The starting design is a 64-residue minibinder that lies against a bacterial YcbK family protein, making most of its contacts through helix 3 and the loop that follows.

Target sequence: MTNQTNWRWPDFSRVEMSCRHCEQAYHWPAFMDALQAARDQIGRPFHILSAHRCSLHNARVGGASRSQHLRLAVDIALRDHDPGALYMSLSEAGFTGFGFYTTFIHADMGPVRQWFGTRKARTLWQQD

Starting binder sequence: QPPSFAEILIIMAEILSPKQMREAHKSFKKNATPEQEDEVEMFDEFYALYKHASVDGLKIAFLN

In silico complex, binder last:
Amino acid sequence: MTNQTNWRWPDFSRVEMSCRHCEQAYHWPAFMDALQAARDQIGRPFHILSAHRCSLHNARVGGASRSQHLRLAVDIALRDHDPGALYMSLSEAGFTGFGFYTTFIHADMGPVRQWFGTRKARTLWQQD
Amino acid sequence: QPPSFAEILIIMAEILSPKQMREAHKSFKKNATPEQEDEVEMFDEFYALYKHASVDGLKIAFLN
Repeated sequence: MTNQTNWRWPDFSRVEMSCRHCEQAYHWPAFMDALQAARDQIGRPFHILSAHRCSLHNARVGGASRSQHLRLAVDIALRDHDPGALYMSLSEAGFTGFGFYTTFIHADMGPVRQWFGTRKARTLWQQD
Repeated sequence: QPPSFAEILIIMAEILSPKQMREAHKSFKKNATPEQEDEVEMFDEFYALYKHASVDGLKIAFLN
């Protein structure tokens, strides 16, 4: 049974933002407000590859105990997006942690930090 | 037609336990030849997403 009365983000579903293992969402309206604002700015759909991950699933996959996915983070596919425009819309919306990959970007609201997943990702993301 | 490396990784994600997948990633990186650098980079990014995403998300990111 869904709690549809509390979901106010029209371009995202509770399901895609929920843990794939336990199906629970992490309630964080400010995160979702920022994500919706970034989506509105871009004007193109986000393909959410992953979001919340519960502690049991995190342990099963060997994830870090401080992973922002234990609260809420997003991995967004780059398909159909200009990488620079996607990053800028997320940064302007208030996301603070970024992981740069060749096929997706990780964004969260944890410590200010950035990393590149591979050498090819660094090349892709550093072209202007 | 033999499967692409991305297709092999997807099959592995469907079949292997998380522990087996973690060990496969470590072993592949350790044993890779210089000619396999593209595969190592793909597996690195695949595994980073594997830890968070469903198989459907992995297919979106790594298959056509």

All structures here are predicted, and every effect on binding is a judgment computed from the modelled interface, not a measurement.

Along helix 3, binder Glu37 and Glu41 form salt bridges with target Arg119, and binder Asp38 pairs with target Lys120. Binder Glu45 hydrogen-bonds to target Thr102 and Thr118, while binder Leu49 rests against the target's own Leu49, Asp75 and Phe104. In the loop, binder Lys51 and His52 engage target Arg53, and binder Ser54 meets target Arg20. Binder Pro18 in helix 2 and Ile60 in helix 4 add packing. Each candidate is made from, and compared with, the best design so far, called the template. Mutations always refer to the binder.

## Candidate 1: positions 38, 52, 60 and 62

Asp38Pro/His52Phe/Ile60Thr/Phe62Ile is predicted to weaken binding, and the binder no longer has a well-defined placement. Proline cannot keep the salt bridge to target Lys120 and may distort helix 3, while phenylalanine lacks histidine's means of hydrogen-bonding to target Arg53. Threonine offers target Leu49 less nonpolar surface. Any of these could contribute.

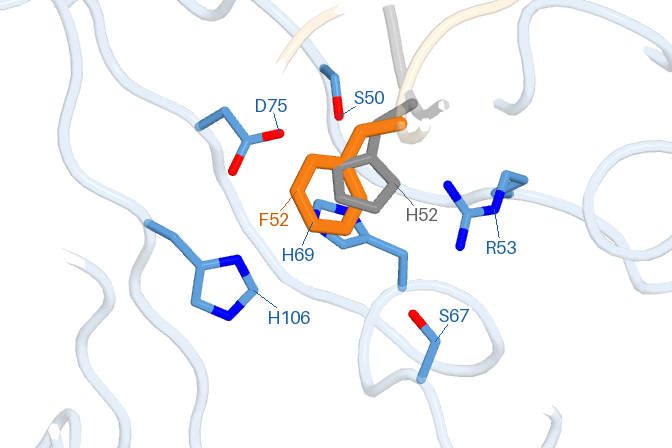
His52Phe laid onto the template's pose near target Arg53, His69 and Asp75, with the old side chain gray, the new one orange and target residues blue. Only one of the repeated predictions is pictured each time, with dashes for its possible hydrogen bonds; the text follows the consensus of the predictions, so the two can differ.

## Candidate 2: position 51

The calculation disfavors Lys51Leu and leaves the docking uncertain. This loop lysine packs against target Val61 and hydrogen-bonds through its backbone to target Arg53. Leucine could in principle do both, so the contacts offer no clear explanation; the loop may prefer a polar residue here.

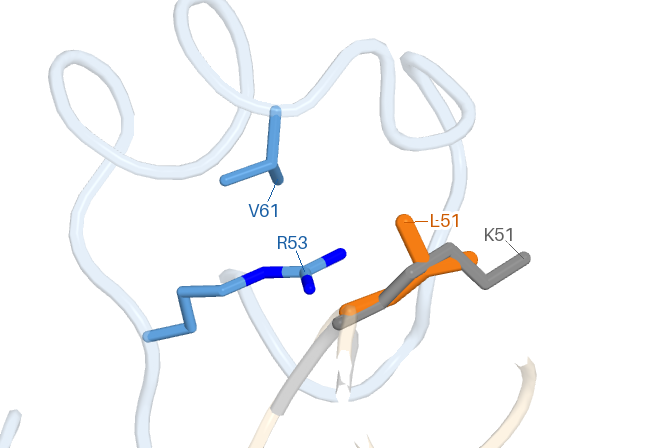
Lys51Leu with target Arg53 and Val61.

## Candidate 3: positions 41 and 44

Glu41Tyr/Asp44Asn brings a large predicted loss, with no reliable binding mode. Binder Glu41 pairs with target Arg119 and hydrogen-bonds to the backbone of target Lys120, whereas binder Asp44 only grazes target Thr118. Both mutations remove negative charge, but replacing the well-connected glutamate with a bulky ring is the likelier cause.

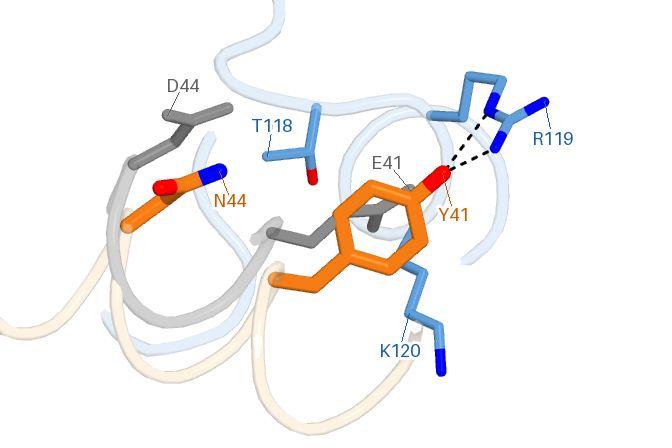
Glu41Tyr/Asp44Asn beside target Thr118, Arg119 and Lys120.

## Candidate 4: position 45

On its own, Glu45Arg is expected to reduce affinity, and the model cannot settle on a pose. The glutamate lies against target Tyr101 and hydrogen-bonds to target Thr102 and Thr118. Hydroxyls and backbone amides suit a carboxylate acceptor, so a longer, positively charged donor probably cannot take its place.

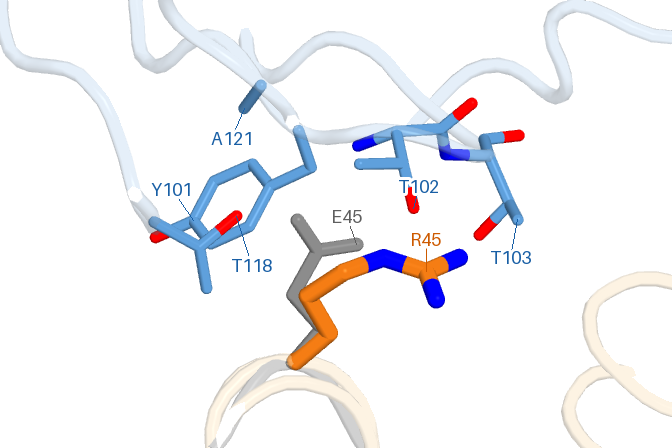
Glu45Arg overlaid on the template's pose among target Tyr101, Thr102, Thr103 and Thr118.

## Candidate 5: positions 41 and 49

Glu41Asp/Leu49Glu is predicted to be deleterious, and the placement is doubtful. Aspartate keeps the charge at binder position 41 but has less reach toward target Arg119. At binder position 49, a carboxylate replaces a leucine that sits against target Leu49, Phe104 and Asp75, plausibly burying charge beside another acid.

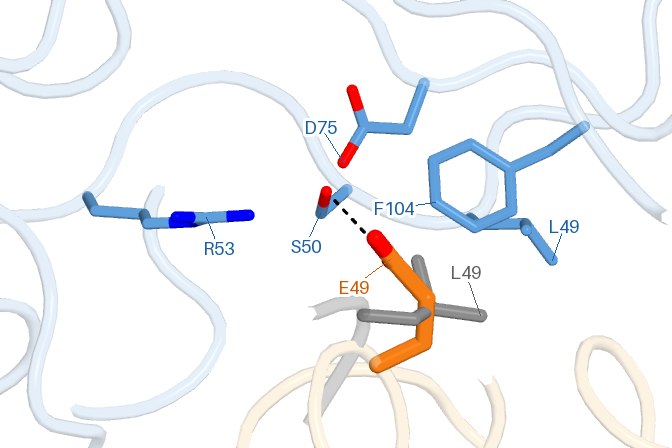
Leu49Glu with target Leu49, Arg53, Asp75 and Phe104.

## Candidate 6: positions 41 and 48

With Glu41Trp/Ala48Lys, predicted binding weakens sharply and no convincing complex emerges. Tryptophan cannot supply the salt bridge to target Arg119, and lysine puts a long, charged chain where a small alanine packs against target Tyr101. Their separate costs are unknown.

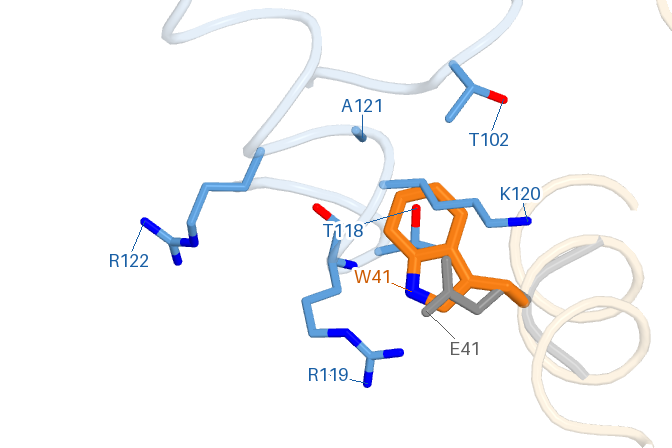
Glu41Trp superimposed on the template's pose near target Thr118, Arg119 and Lys120.

## Candidate 7: positions 22, 49, 51 and 62

Arg22Thr/Leu49Val/Lys51Ile/Phe62Tyr is strongly disfavored by the calculation, leaving the binder's position unresolved. Valine is hydrophobic but may be too short to reach target Phe104 as leucine does, and isoleucine again makes binder position 51 nonpolar. Binder Arg22 and Phe62 only brush the target, though that does not rule them out.

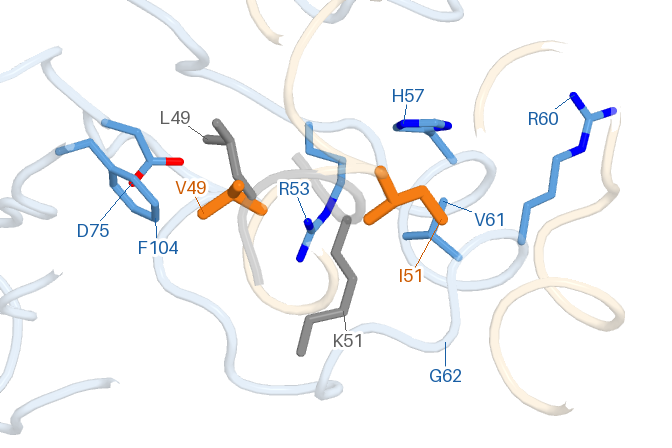
Leu49Val/Lys51Ile laid onto the template's pose with target Arg53, Val61, Asp75 and Phe104.

## Candidate 8: position 54

Ser54Asp is predicted to strengthen binding. The loop serine simply packs against target Arg20, whereas aspartate forms a salt bridge with it. That charge pairing probably accounts for the gain, even though binder Glu41 stops packing against target Lys120. This candidate becomes the template.

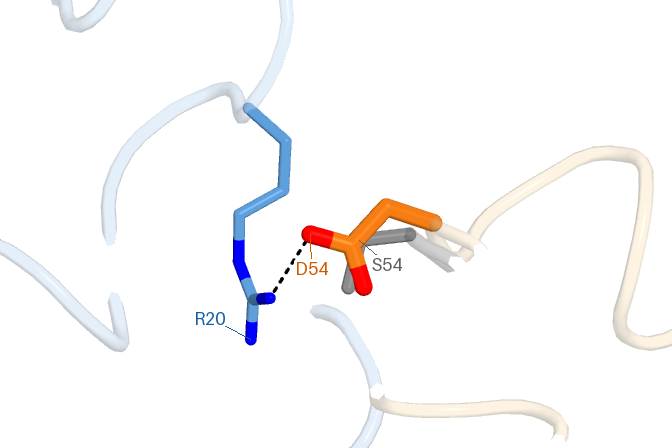
Ser54Asp next to target Arg20.

## Candidate 9: positions 49, 52, 61 and 63

Leu49His/His52Gln/Ala61Met/Leu63Glu is expected to reduce affinity greatly, and its docking cannot be trusted. A polar ring replaces the leucine against target Phe104. Binder position 52 gives up the ring that packs on target Arg53 and His69 and, in this template, hydrogen-bonds to target Asp75. Methionine adds bulk near target Leu49 and Thr103, so several explanations compete.

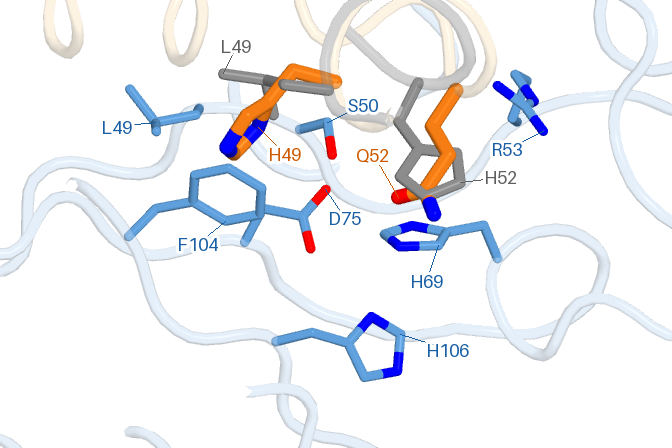
Leu49His/His52Gln overlaid on the template's pose with target Leu49, Arg53, His69, Asp75 and Phe104.

## Candidate 10: positions 22, 26, 34 and 35

The result for Arg22Lys/Lys26Glu/Pro34Ser/Glu35Lys is a predicted loss. Binder Arg22 only skims target Arg60, and none of the new residues holds a lasting contact. Binder His52 and Asn64 even gain backbone hydrogen bonds to target Ser50 and Arg79, respectively, so the contacts do not explain the outcome.

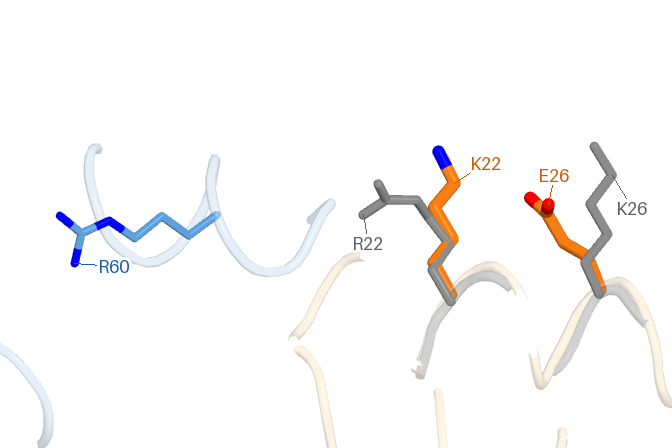
Arg22Lys/Lys26Glu with target Arg60.

## Candidate 11: positions 22 and 41

Arg22Trp/Glu41Arg is predicted to be highly deleterious, and no clear pose is found. Binder Glu41 packs on target Thr118 and Arg119 and hydrogen-bonds to the backbone of target Lys120. Reversing its charge beside two basic residues is probably repulsive, although the tryptophan in helix 2 may also contribute.

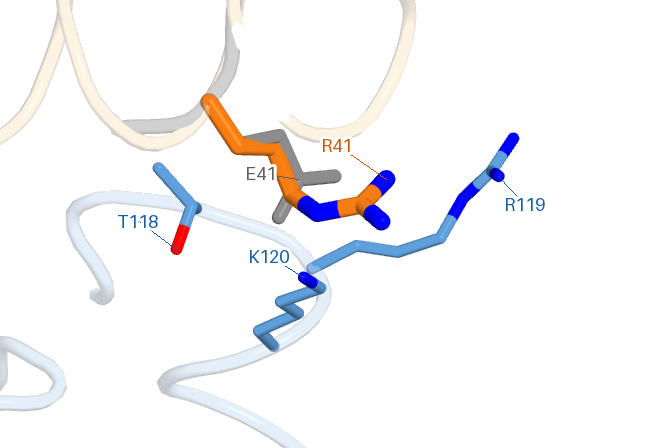
Glu41Arg placed on the template's pose beside target Thr118, Arg119 and Lys120.

## Candidate 12: position 61

Ala61Leu alone is predicted to weaken binding severely, leaving the arrangement of the complex uncertain. This helix 4 alanine makes only glancing contact with target Leu49 and Thr103. Light contact need not mean spare room: leucine, like the methionine in candidate 9, may be too large for helix 4 to seat.

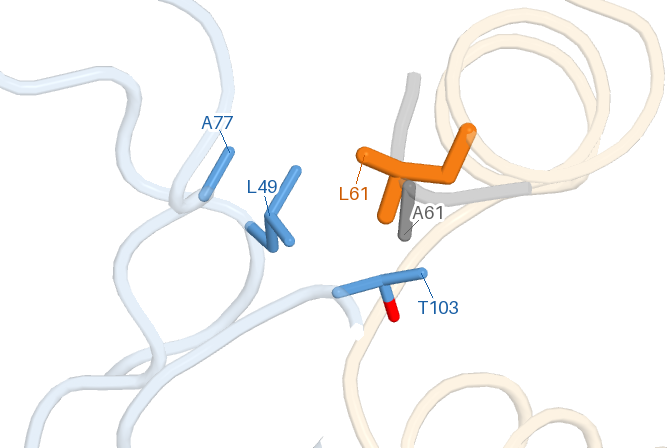
Ala61Leu near target Leu49, Ala77 and Thr103.

## Candidate 13: positions 27 and 60

Ser27Glu/Ile60Leu is expected to enhance affinity. Binder position 27 stays clear of the target, while binder Leu60 keeps the packing on target Leu49 and adds a backbone hydrogen bond to target Arg79. Binder Ala61 now packs on target Leu49 and binder Pro18 on target Arg60, though binder Lys51 leaves target Val61. Moving the side-chain branch away from the backbone may help helix 4 settle, but leucine is not tested alone. Both mutations enter the template.

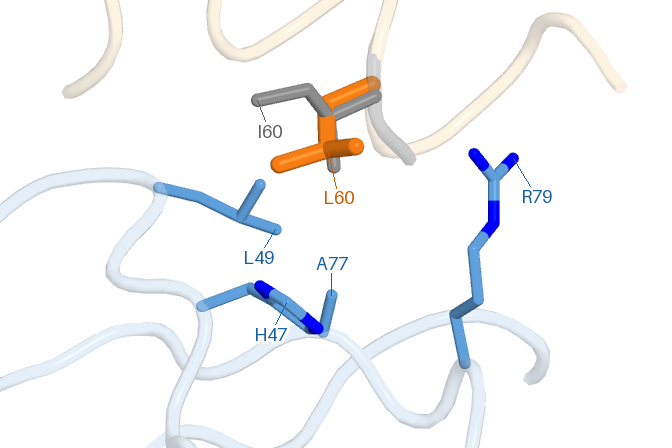
Ile60Leu with target His47, Leu49, Ala77 and Arg79.

## Candidate 14: positions 51 and 52

The calculation favors Lys51Asn/His52Tyr. Both old residues hydrogen-bond through their backbones to target Arg53. Binder Asn51 instead makes its backbone bond to target His57 and packs on target Val61. Binder Tyr52 keeps the packing on target Arg53, trades target His69 for His57 and Val61, and hydrogen-bonds to target Asn58. A large ring with a polar tip seems to suit this mixed surface, although the two mutations cannot be separated.

Elsewhere, binder Glu45 gains hydrogen bonds to target Thr103 and binder Leu60 reaches target His47, while binder Pro18 and Ala48 lose their packing. The pair is carried forward.

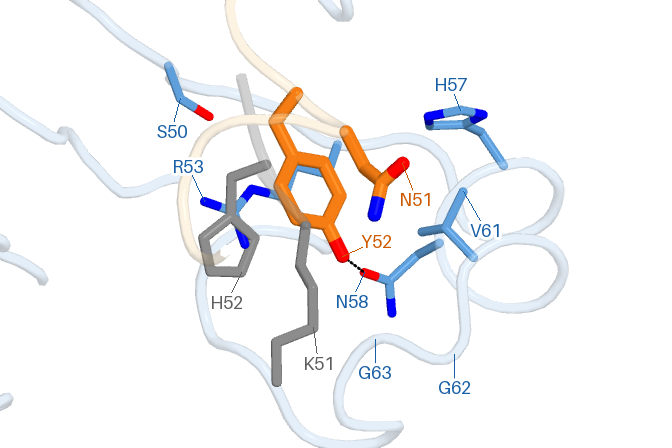
Lys51Asn/His52Tyr among target Arg53, His57, Asn58 and Val61.

## Candidate 15: positions 48 and 57

Ala48Val/Gly57Phe is predicted to weaken binding. The original small residues hardly touch the target, whereas valine packs on target Phe104 and phenylalanine on target Arg20 and Leu49. The added contacts do not account for a loss; perhaps the bulk strains the binder or its fit.

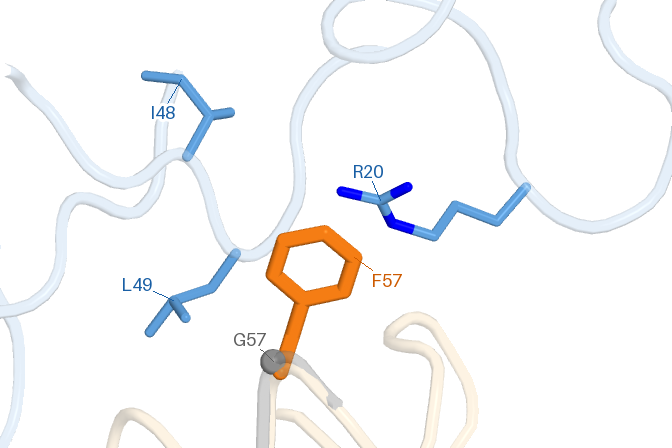
Gly57Phe beside target Arg20, Ile48 and Leu49.

## Candidate 16: position 22

Arg22Lys, this time alone, gives a large predicted loss. Neither side chain holds a persistent target contact, and the charge is unchanged, so the interface offers no explanation. Arginine may matter to the binder's own structure around helix 2, but that is conjecture.

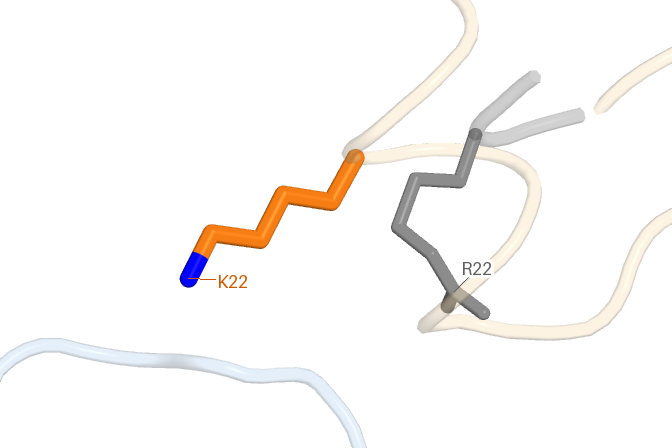
Arg22Lys, with no target residue close enough to be drawn.

## Candidate 17: positions 41, 48, 60 and 64

Glu41Asp/Ala48Met/Leu60Tyr/Asn64Glu is expected to reduce affinity substantially. Binder Asp41 merely packs on target Lys120, giving up glutamate's hydrogen bonds to the backbone of target Arg119 and Lys120. Binder Glu45 also lets go of target Thr118, and binder Leu49 of target Asp75. Methionine gains target Tyr101 and Phe104, tyrosine adds target Ala77, and binder position 64 remains marginal. The extra packing apparently cannot offset the loosening of helix 3.

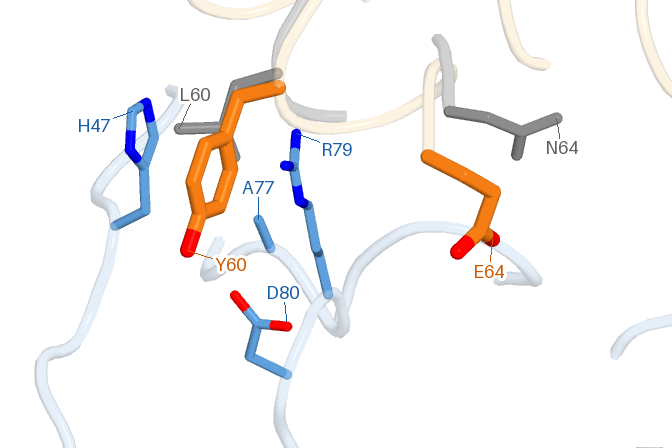
Leu60Tyr/Asn64Glu near target His47, Ala77 and Arg79.

## Candidate 18: positions 35, 39, 54 and 56

Glu35Lys/Glu39Asp/Asp54Ser/Asp56Glu is predicted to be beneficial. By this stage binder Asp54 has lost its salt bridge and only grazes target Arg20, and the restored serine packs against that arginine. The other mutated positions make no steady target contact before or after, so the source of the gain is unclear. All four mutations are kept.

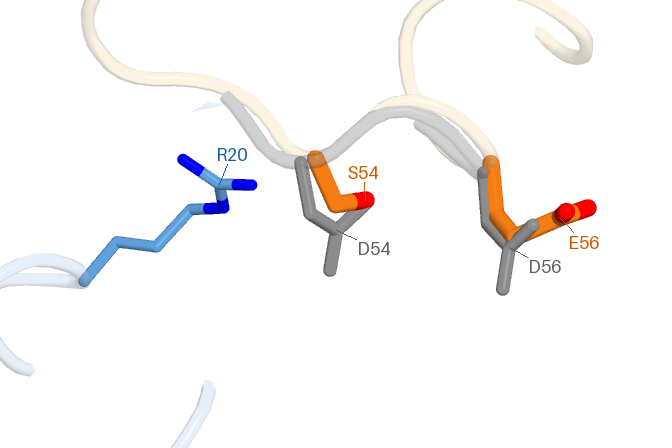
Asp54Ser/Asp56Glu with target Arg20.

## The resulting design and its interface

Candidate 18 is the best design overall, with a confidently modelled interface and far stronger predicted binding than the start. It carries Ser27Glu/Glu35Lys/Glu39Asp/Lys51Asn/His52Tyr/Asp56Glu/Ile60Leu, with position 54 back at serine.

Final binder sequence: QPPSFAEILIIMAEILSPKQMREAHKEFKKNATPKQEDDVEMFDEFYALYNYASVEGLKLAFLN

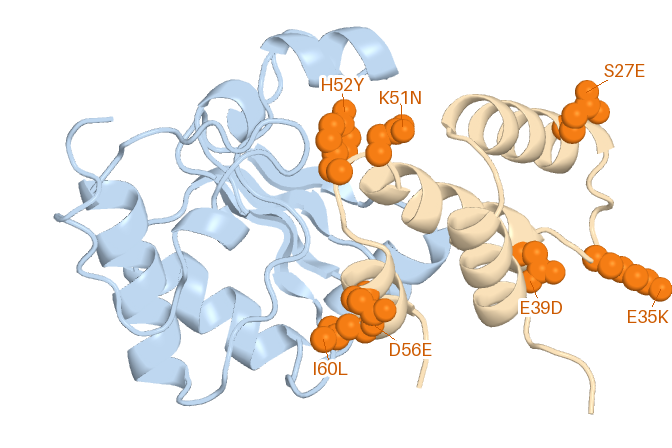
The whole final complex, with the target pale blue, the binder pale orange and the side chains that differ from the start as orange spheres.

The predictions favor an acidic face on helix 3. Binder Glu37 pairs with target Arg119, Glu41 reaches the backbone of target Arg119 and Lys120, and Glu45 bonds to target Thr102, Thr103 and Thr118. Reversing the charge at position 45 is disfavored, as is every candidate that replaces Glu41, even with aspartate, though always alongside other mutations. Binder Leu49 appears best kept as a full-length hydrophobic side chain against target Leu49 and Phe104.

In the binder's loop, the calculations favor polar Asn51 together with aromatic, hydrogen-bonding Tyr52 against target Arg53, His57, Asn58 and Val61. Serine or aspartate can serve at binder position 54, depending on how the loop meets target Arg20. In helix 4, the favored arrangement has binder Leu60 against target His47 and Arg79, and a small Ala61 against target Leu49.

The predictions argue against positive charge at binder positions 41 and 45, nonpolar residues at 51, and added bulk at 61 and probably at 48 and 57. They also favor keeping binder Arg22, even though it has no steady contact with the target.